Q: How can a nanobody grip a site where nonpolar helix surfaces lie beside both acidic and basic side chains? The target is an HTH arsR-type domain-containing protein from Chloroflexota, possibly just one domain of it.

Target sequence: MIDKCDISSVDEQTAGRVASLFESLSDPTRVRIISALVAGEVNVGDLVQAMGLSKSAISHQLRGLRDKRVIRARKKGRKVFISLDDEHISELFKRGLDHVCHE

Starting nanobody: DVQLVESGGGLVQAGGSLRLSCAASGFSVSDAHLYWGRQAPGKGREWVSFILGIFGDTAYASSVKGRFTISRDNAKNTLYLQMNNLKPEDTALYYCAKYNGKGDDERPYSWGQGTQVTVSS

Modelled complex:
Amino acid sequence: MIDKCDISSVDEQTAGRVASLFESLSDPTRVRIISALVAGEVNVGDLVQAMGLSKSAISHQLRGLRDKRVIRARKKGRKVFISLDDEHISELFKRGLDHVCHE
Amino acid sequence: DVQLVESGGGLVQAGGSLRLSCAASGFSVSDAHLYWGRQAPGKGREWVSFILGIFGDTAYASSVKGRFTISRDNAKNTLYLQMNNLKPEDTALYYCAKYNGKGDDERPYSWGQGTQVTVSS
């Protein structure tokens, strides 16, 4: 058996991977970055400009998210575009948002 | 299918105000990357303001900062640009755009037809 996604038998490695994924959503700045990416890919320059944080602070957060495979990057000319790595990140964010707004 | 229809343009004296509207269909304004741009006669297009994603973080070109305000009404599915203290150099065709979110650049934006703003001195 190699069905590591069976909810009835989550092993330690899979549990760690799930925990790491949720850590990506444990910071308000990362949540705001992810929320922008739910709407689609975004130019990093536009993101920095819109969030009103330093370029270095945003770059640091983006590096962490990329290392965890939450986001991916592509270059076109001098511009860098970022997007969510897969649709599951978007679903997790929307569920969290719905929970806190539902109350 | 994405559709954007601008309105609210017109002739206004310098110092005056206008509010532009962009009625959207085929998507929700509440979770899109939306832009106001303009094109003056004989010049290229320039971005004047944008609003990103669900939380609605906004940015403005330096030439309009403090005078223009971008906003949206999720219930009406409409994007707005409030333009105050208008100057003759603000004269342009104003258009709204939605970024399509694709990595392929053949059609990166969906554009409206535009609404003309003319500011007389």

A: It has to balance burying nonpolar surface against depriving polar groups of water. All structures and binding outcomes here are a model's predictions, not experimental measurements. Mutations are always in the binder, and numbering runs sequentially along each chain, not by an antibody scheme.

Q: Trial 1 combines Y35L and L52D. In CDR1, Tyr35 hydrogen-bonds to target Asp46, and in CDR2, Leu52 rests against target Val42, Leu47 and Ala50. What happens?

A: Predicted affinity falls sharply against the starting design, which remains the baseline. The variant cannot be placed with confidence. Putting a charge against nonpolar side chains is a plausible cause, though losing the tyrosine may contribute.

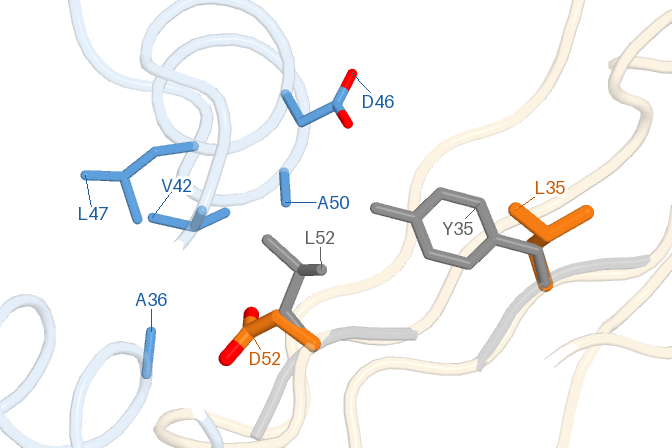
L52D and Y35L are laid onto the earlier pose, with old side chains gray, new ones orange, and target Ala36, Val42, Asp46, Leu47 and Ala50 blue. Each close-up shows one of several predicted models, with close polar atoms joined by dashes; the description keeps to bonds found in a majority of the models.

Q: Trial 2 pairs D31I with F55D. Asp31 in CDR1 grazes target Ala39, while Phe55 in CDR2 lies against target Val31, Arg32 and Ser35.

A: Predicted binding is far weaker, and no reliable pose emerges. Aspartate probably cannot replace an aromatic ring on this helix, but the two mutations are not separated.

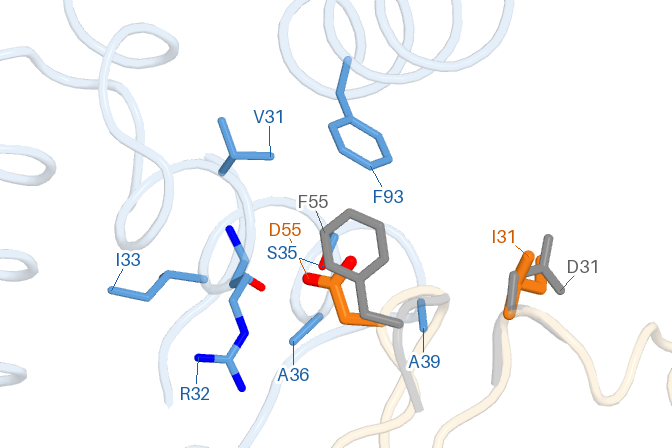
F55D and D31I are laid onto the earlier pose near target Val31, Arg32, Ser35, Ala39 and Phe93.

Q: Trial 3 is Y35N alone, replacing the tyrosine that bonds to target Asp46. How does it fare?

A: Predicted affinity falls. Asparagine may be too short to keep that bond, although the pose is too uncertain to tell.

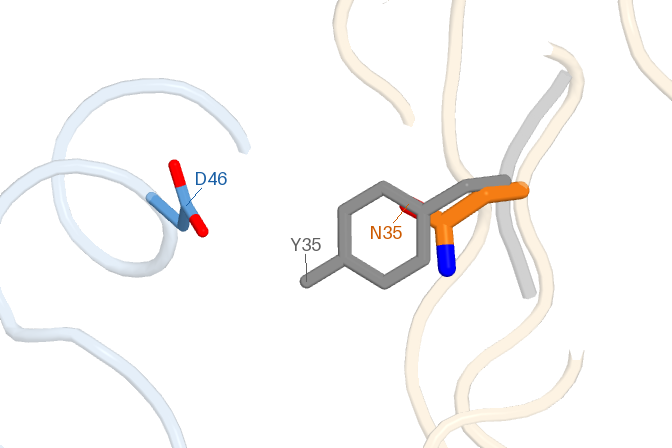
Y35N is shown with target Asp46.

Q: Trial 4 makes D57L and G101T. Asp57 in CDR2 forms a salt bridge with target Arg32 and touches target Ala50. Gly101 in CDR3 skims target Glu41.

A: Predicted affinity rises, and both mutations enter the baseline. Leu57 leans on target Arg32, Thr101 meets target Gly40, and binder Phe55 gains contact with target Leu97. Arginine's hydrocarbon stem can suit leucine, and an exposed salt bridge often earns little, but either mutation could supply the gain.

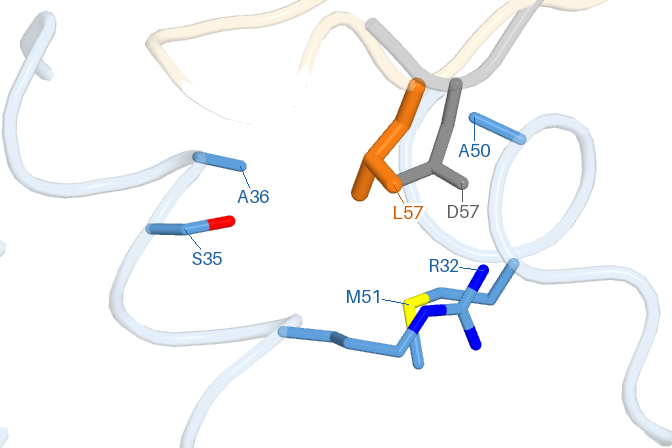
D57L is shown with target Arg32, Ser35, Ala36, Ala50 and Met51.

Q: What about Y99R in trial 5? Tyr99 in CDR3 lies against target Glu41 and hydrogen-bonds to it.

A: Predicted binding is about the same, so the baseline keeps tyrosine. Arg99 forms a salt bridge with target Glu41 and retains a contact with target Phe81, but sits near target Arg74. Attraction and repulsion may roughly cancel.

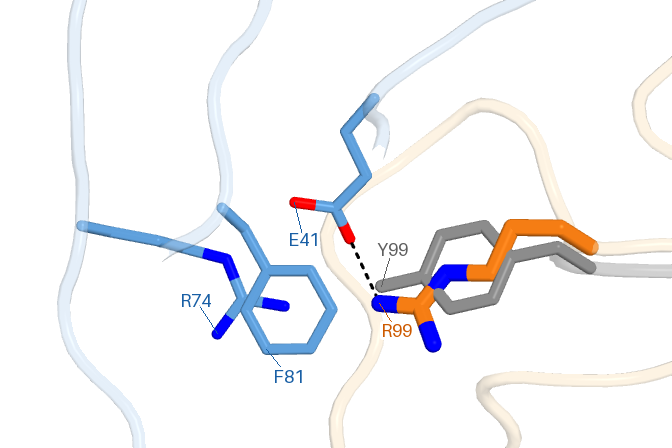
Y99R is shown with target Glu41, Arg74 and Phe81.

Q: Trial 6 brings H33N and T58K. His33 in CDR1 hydrogen-bonds to the backbone of target Ala36, Gly40 and Glu41. Thr58 in CDR2 brushes target Ala50.

A: Predicted binding is stronger, and both are carried forward. Asn33 keeps the bond to target Ala36 and touches target Ala39, while Lys58 stays peripheral. Binder Tyr35 loses its bond to target Asp46. A smaller polar residue may fit better at position 33, but the contacts neither clearly explain the gain nor assign it.

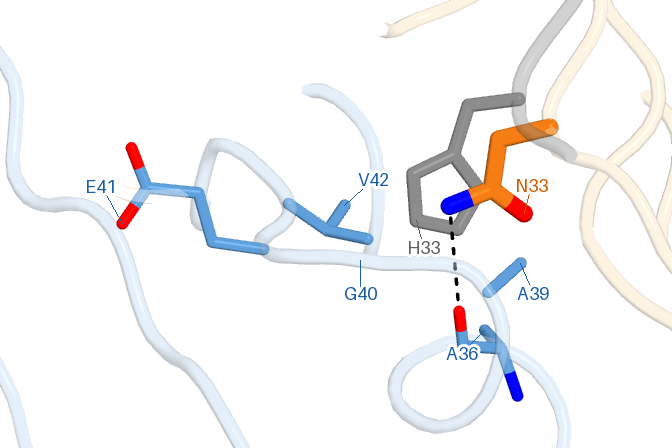
H33N is shown with target Ala36, Ala39, Gly40, Glu41 and Val42.

Q: Trial 7 repeats Y99R on this baseline, where Tyr99 still bonds to target Glu41. What is the result?

A: This time predicted affinity rises, and Arg99 is kept. It again pairs with target Glu41, touches target Phe81 and lies near target Arg74. Binder Asn33 also gains a backbone bond to target Gly40. With the arginine's contacts the same as before, the difference likely comes from the background created by H33N and T58K.

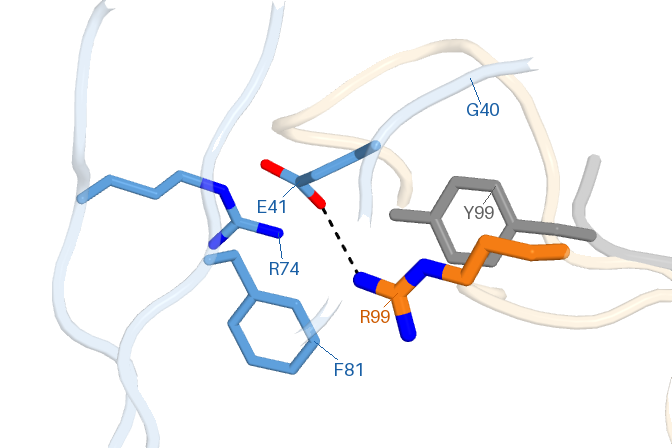
Y99R is shown with target Gly40, Glu41, Arg74 and Phe81.

Q: Trial 8 makes two reversions, K58T and T101G. Lys58 only skirts target Gln49 and Ala50, and Thr101 sits against target Gly40.

A: The pair gives weaker predicted binding. Thr58 remains marginal, Gly101 has no consistent contact, and binder Lys102 comes near the like charge of target Arg72. Lost packing or a looser CDR3 could be responsible, though position 58 cannot be excluded.

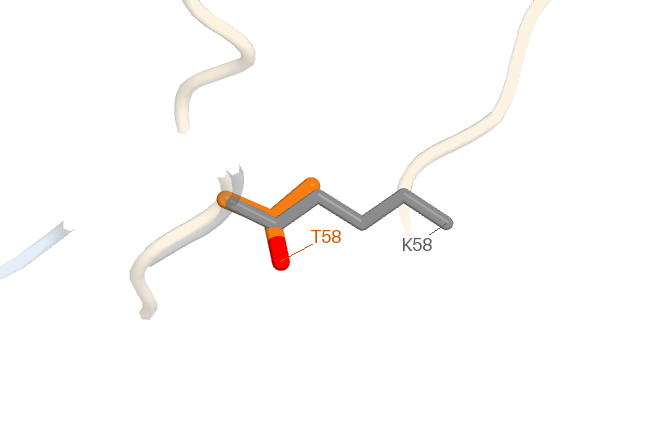
K58T is shown with no target residue close enough to draw.

Q: Trial 9 is N33I. Asn33 currently bonds to the backbone of target Ala36 and Gly40. What does isoleucine do?

A: Predicted affinity falls steeply. Ile33 presses against target Gly40 and Val42, but its side chain cannot hydrogen-bond. This stretch of target backbone appears to need a polar partner.

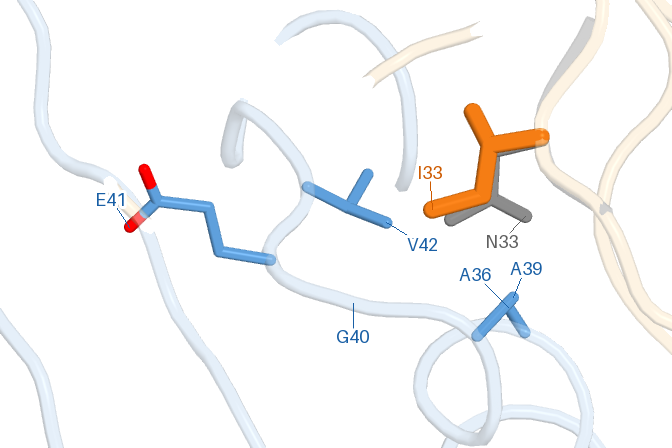
N33I is shown with target Ala36, Ala39, Gly40, Glu41 and Val42.

Q: Trial 10 changes CDR3 with R99M and G103Q. Arg99 has its salt bridge to target Glu41, and Gly103 lightly touches target Glu41 and Arg74.

A: Predicted binding is weaker. Met99 lies against target Glu41 and Phe81, Gln103 finds no lasting partner, and binder Asn33 loses its bond to target Gly40. Methionine offers length without charge, which may explain the decline, although replacing glycine could also matter.

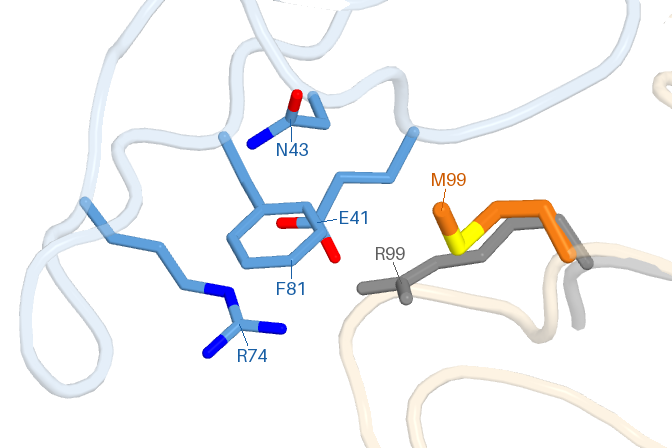
R99M is shown with target Glu41, Asn43, Arg74 and Phe81.

Q: And D104S in trial 11? Asp104 in CDR3 makes only glancing contact with target Arg74.

A: Predicted affinity is essentially unchanged, and the baseline stays. Ser104 grazes the same arginine, suggesting that the charge at this position contributes little.

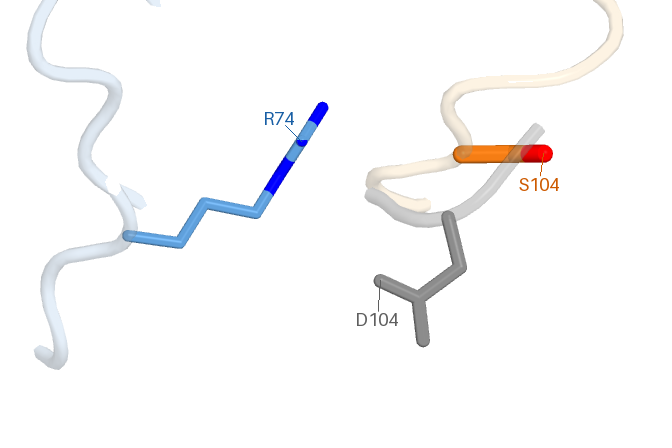
D104S is shown with target Arg74.

Q: Trial 12 restores two starting residues through N33H and L57D. Asn33 bonds to the backbone of target Ala36 and Gly40, and Leu57 rests on target Arg32 and Ala50.

A: Predicted binding is much weaker. His33 keeps those backbone bonds and Asp57 regains the salt bridge with target Arg32, yet binder Ile54 loses target Phe93 and Leu97. The polar contacts seem not to compensate for disturbed CDR2 packing, whichever mutation causes it.

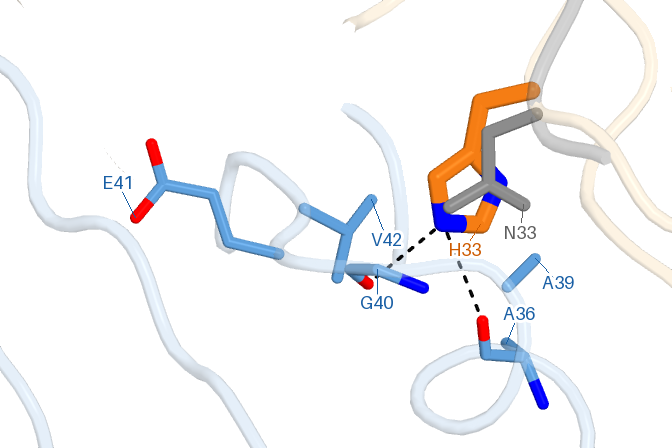
N33H is shown with target Ala36, Ala39, Gly40, Glu41 and Val42.

Q: Trial 13 puts G53R in CDR2, where Gly53 just brushes target Ser35, Ala36 and Ala39. What follows?

A: A large fall in predicted affinity, with no trustworthy placement of the binder. Glycine probably lets the loop approach the helix closely, leaving no room for arginine.

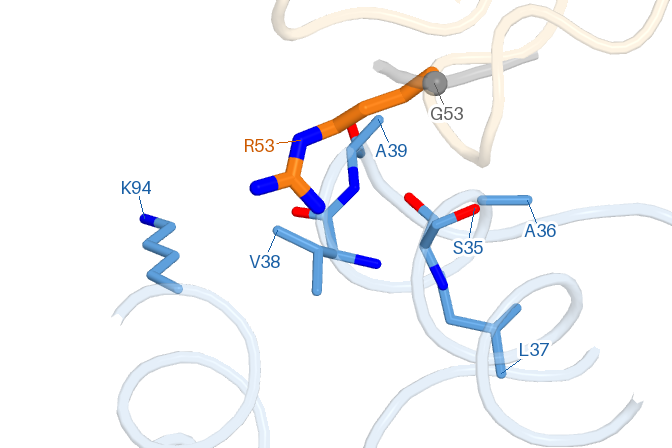
G53R is laid onto the earlier pose near target Ser35, Ala36, Leu37, Val38, Ala39 and Lys94.

Q: Trial 14 is Y35D. In this baseline, Tyr35 hardly touches target Asp46.

A: Predicted affinity rises, and Asp35 joins the baseline. It has no stable target contact itself, but binder Arg99 now forms a salt bridge with target Asp46, and binder Phe50 gains target Ala50. The benefit looks indirect, perhaps through making room for Arg99 or orienting it. That would fit the loss with Y35N, where Arg99 is absent and the tyrosine being replaced still makes a hydrogen bond.

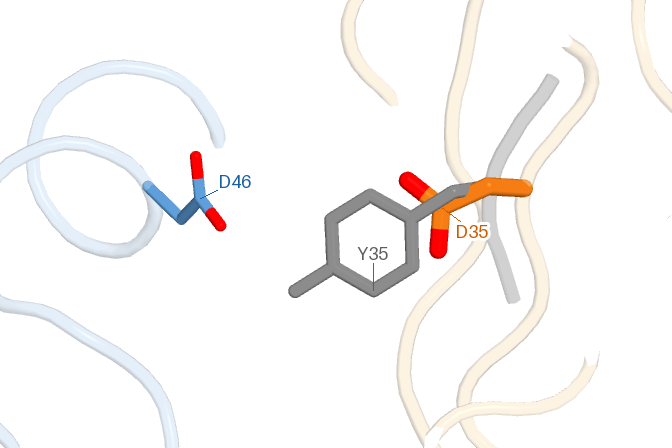
Y35D is shown with target Asp46.

Q: How does A32W do in trial 15? Ala32 in CDR1 has faint contact with target Ala39.

A: It gives weaker predicted binding. Trp32 makes fuller contact with target Ala39, so the contacts do not explain the loss.

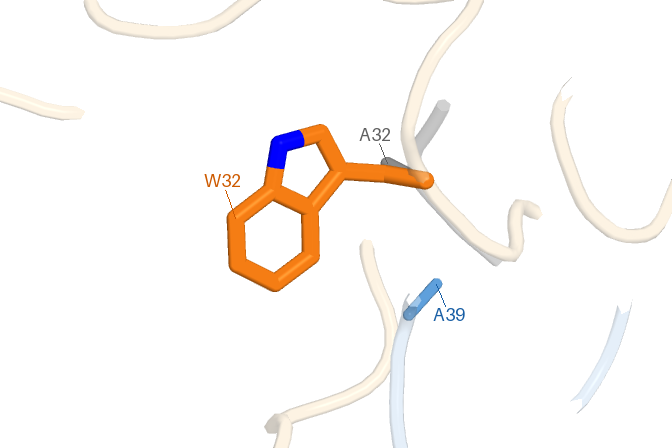
A32W is shown with target Ala39.

Q: Trial 16 combines F50Y and R99Y. Phe50 in CDR2 lies against target Asp46 and Ala50, and Arg99 pairs with that same aspartate.

A: Predicted affinity falls a long way. Tyr50 hydrogen-bonds to target Gln49 and the backbone of target Asp46, but Tyr99 merely grazes target Ala39. Binder Asp105 also loses its salt bridges to target Arg74 and Lys76. The lost charge pairs probably outweigh the new hydrogen bonds, though neither mutation is isolated here.

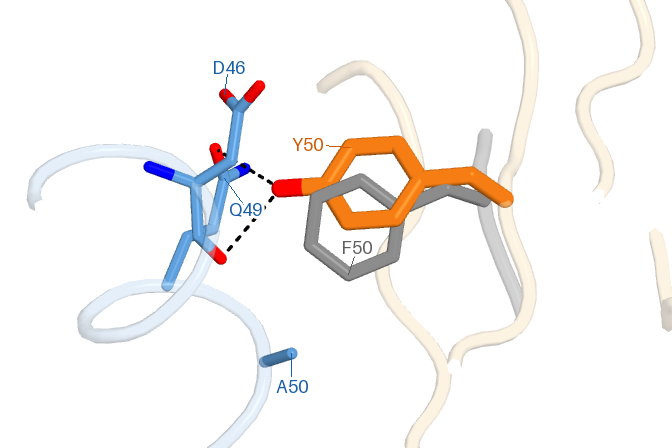
F50Y is shown with target Asp46, Gln49 and Ala50.

Q: Trial 17 joins N33I with F55L. Asn33 bonds to the backbone of target Ala36, while Phe55 spans target Val31, Arg32, Ser35, Phe93 and Leu97.

A: Predicted binding is far weaker. Ile33 scarcely reaches target Glu41 and Val42, and Leu55 misses target Val31 and Leu97. Since N33I alone causes a large loss in trial 9, the cost of the smaller leucine is uncertain.

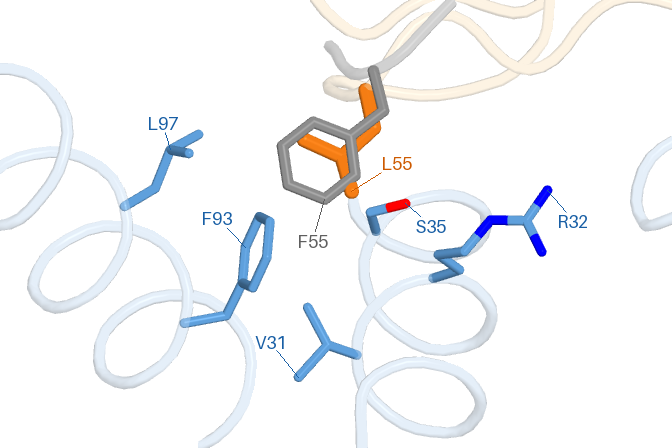
F55L is shown with target Val31, Arg32, Ser35, Phe93 and Leu97.

Q: Trial 18 is D31S, at the aspartate that skims target Ala39. What is the effect?

A: Predicted affinity holds about level, and the baseline keeps Asp31. Ser31 makes the same marginal contact, so the charge appears dispensable.

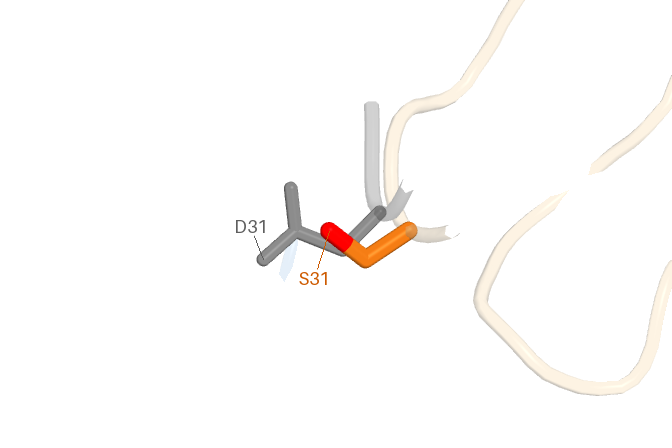
D31S is shown with no target residue near enough to draw.

Q: Trial 19 makes D31Y and F50N. Asp31 still brushes target Ala39, and Phe50 rests on target Asp46 and Ala50.

A: Together they make predicted binding much weaker. Tyr31 reaches target Val38, Lys94 and Leu97, but Asn50 has only slight contact with target Ala50, and binder Phe55 loses target Leu97. Removing the ring at position 50 may be costly, or Tyr31 may compete with Phe55.

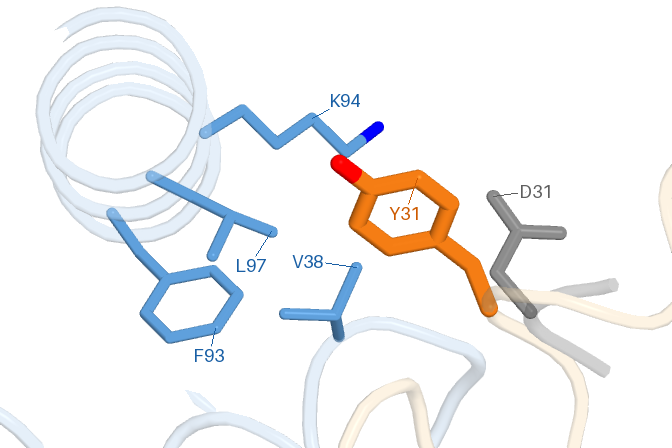
D31Y is shown with target Val38, Phe93, Lys94 and Leu97.

Q: Which design is best overall?

A: The baseline from trial 14, carrying H33N, Y35D, D57L, T58K, Y99R and G101T. Its predicted binding is far stronger than the starting design's, and its interface is modelled with confidence.

Final sequence: DVQLVESGGGLVQAGGSLRLSCAASGFSVSDANLDWGRQAPGKGREWVSFILGIFGLKAYASSVKGRFTISRDNAKNTLYLQMNNLKPEDTALYYCAKRNTKGDDERPYSWGQGTQVTVSS

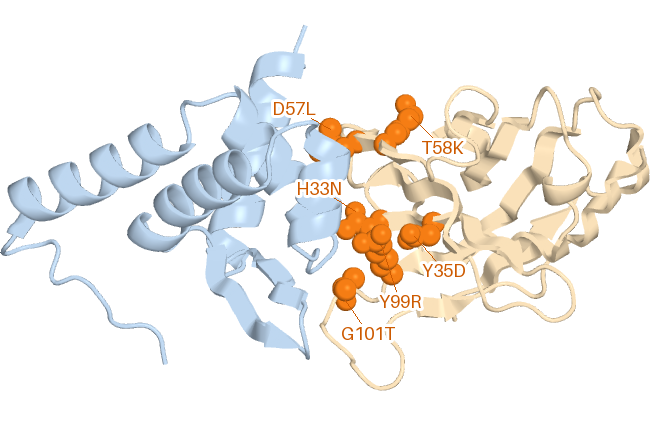
The whole final complex shows the target in pale blue and the binder in pale orange, with side chains that differ from the start as orange spheres.

Q: What does this target want from a binder?

A: The predictions favor a nonpolar CDR2 against the target's helices. Binder Phe50 covers target Asp46 and Ala50, Leu52 meets target Ala36, Ile54 and Phe55 reach target Phe93 and Leu97, and Leu57 lies along target Arg32. Glycine at binder position 53 seems to permit that close approach.

Beside this patch, they favor specific polar partners on the binder: Asn33 for the backbone of target Ala36, Arg99 for target Asp46, and Asp105 for target Arg74 and Lys76, although position 105 is never varied. Binder Thr101 adds packing on target Ala39, and Asp35 appears to help indirectly.

They disfavor isoleucine at binder position 33, tryptophan at 32 and arginine at 53. Aspartate at 52, 55 or 57, and replacement of Phe50 or Arg99, also look unfavorable, though that evidence comes from paired mutations. Extra contacts alone do not ensure higher predicted affinity, and a mutation that is neutral on one baseline can help on another.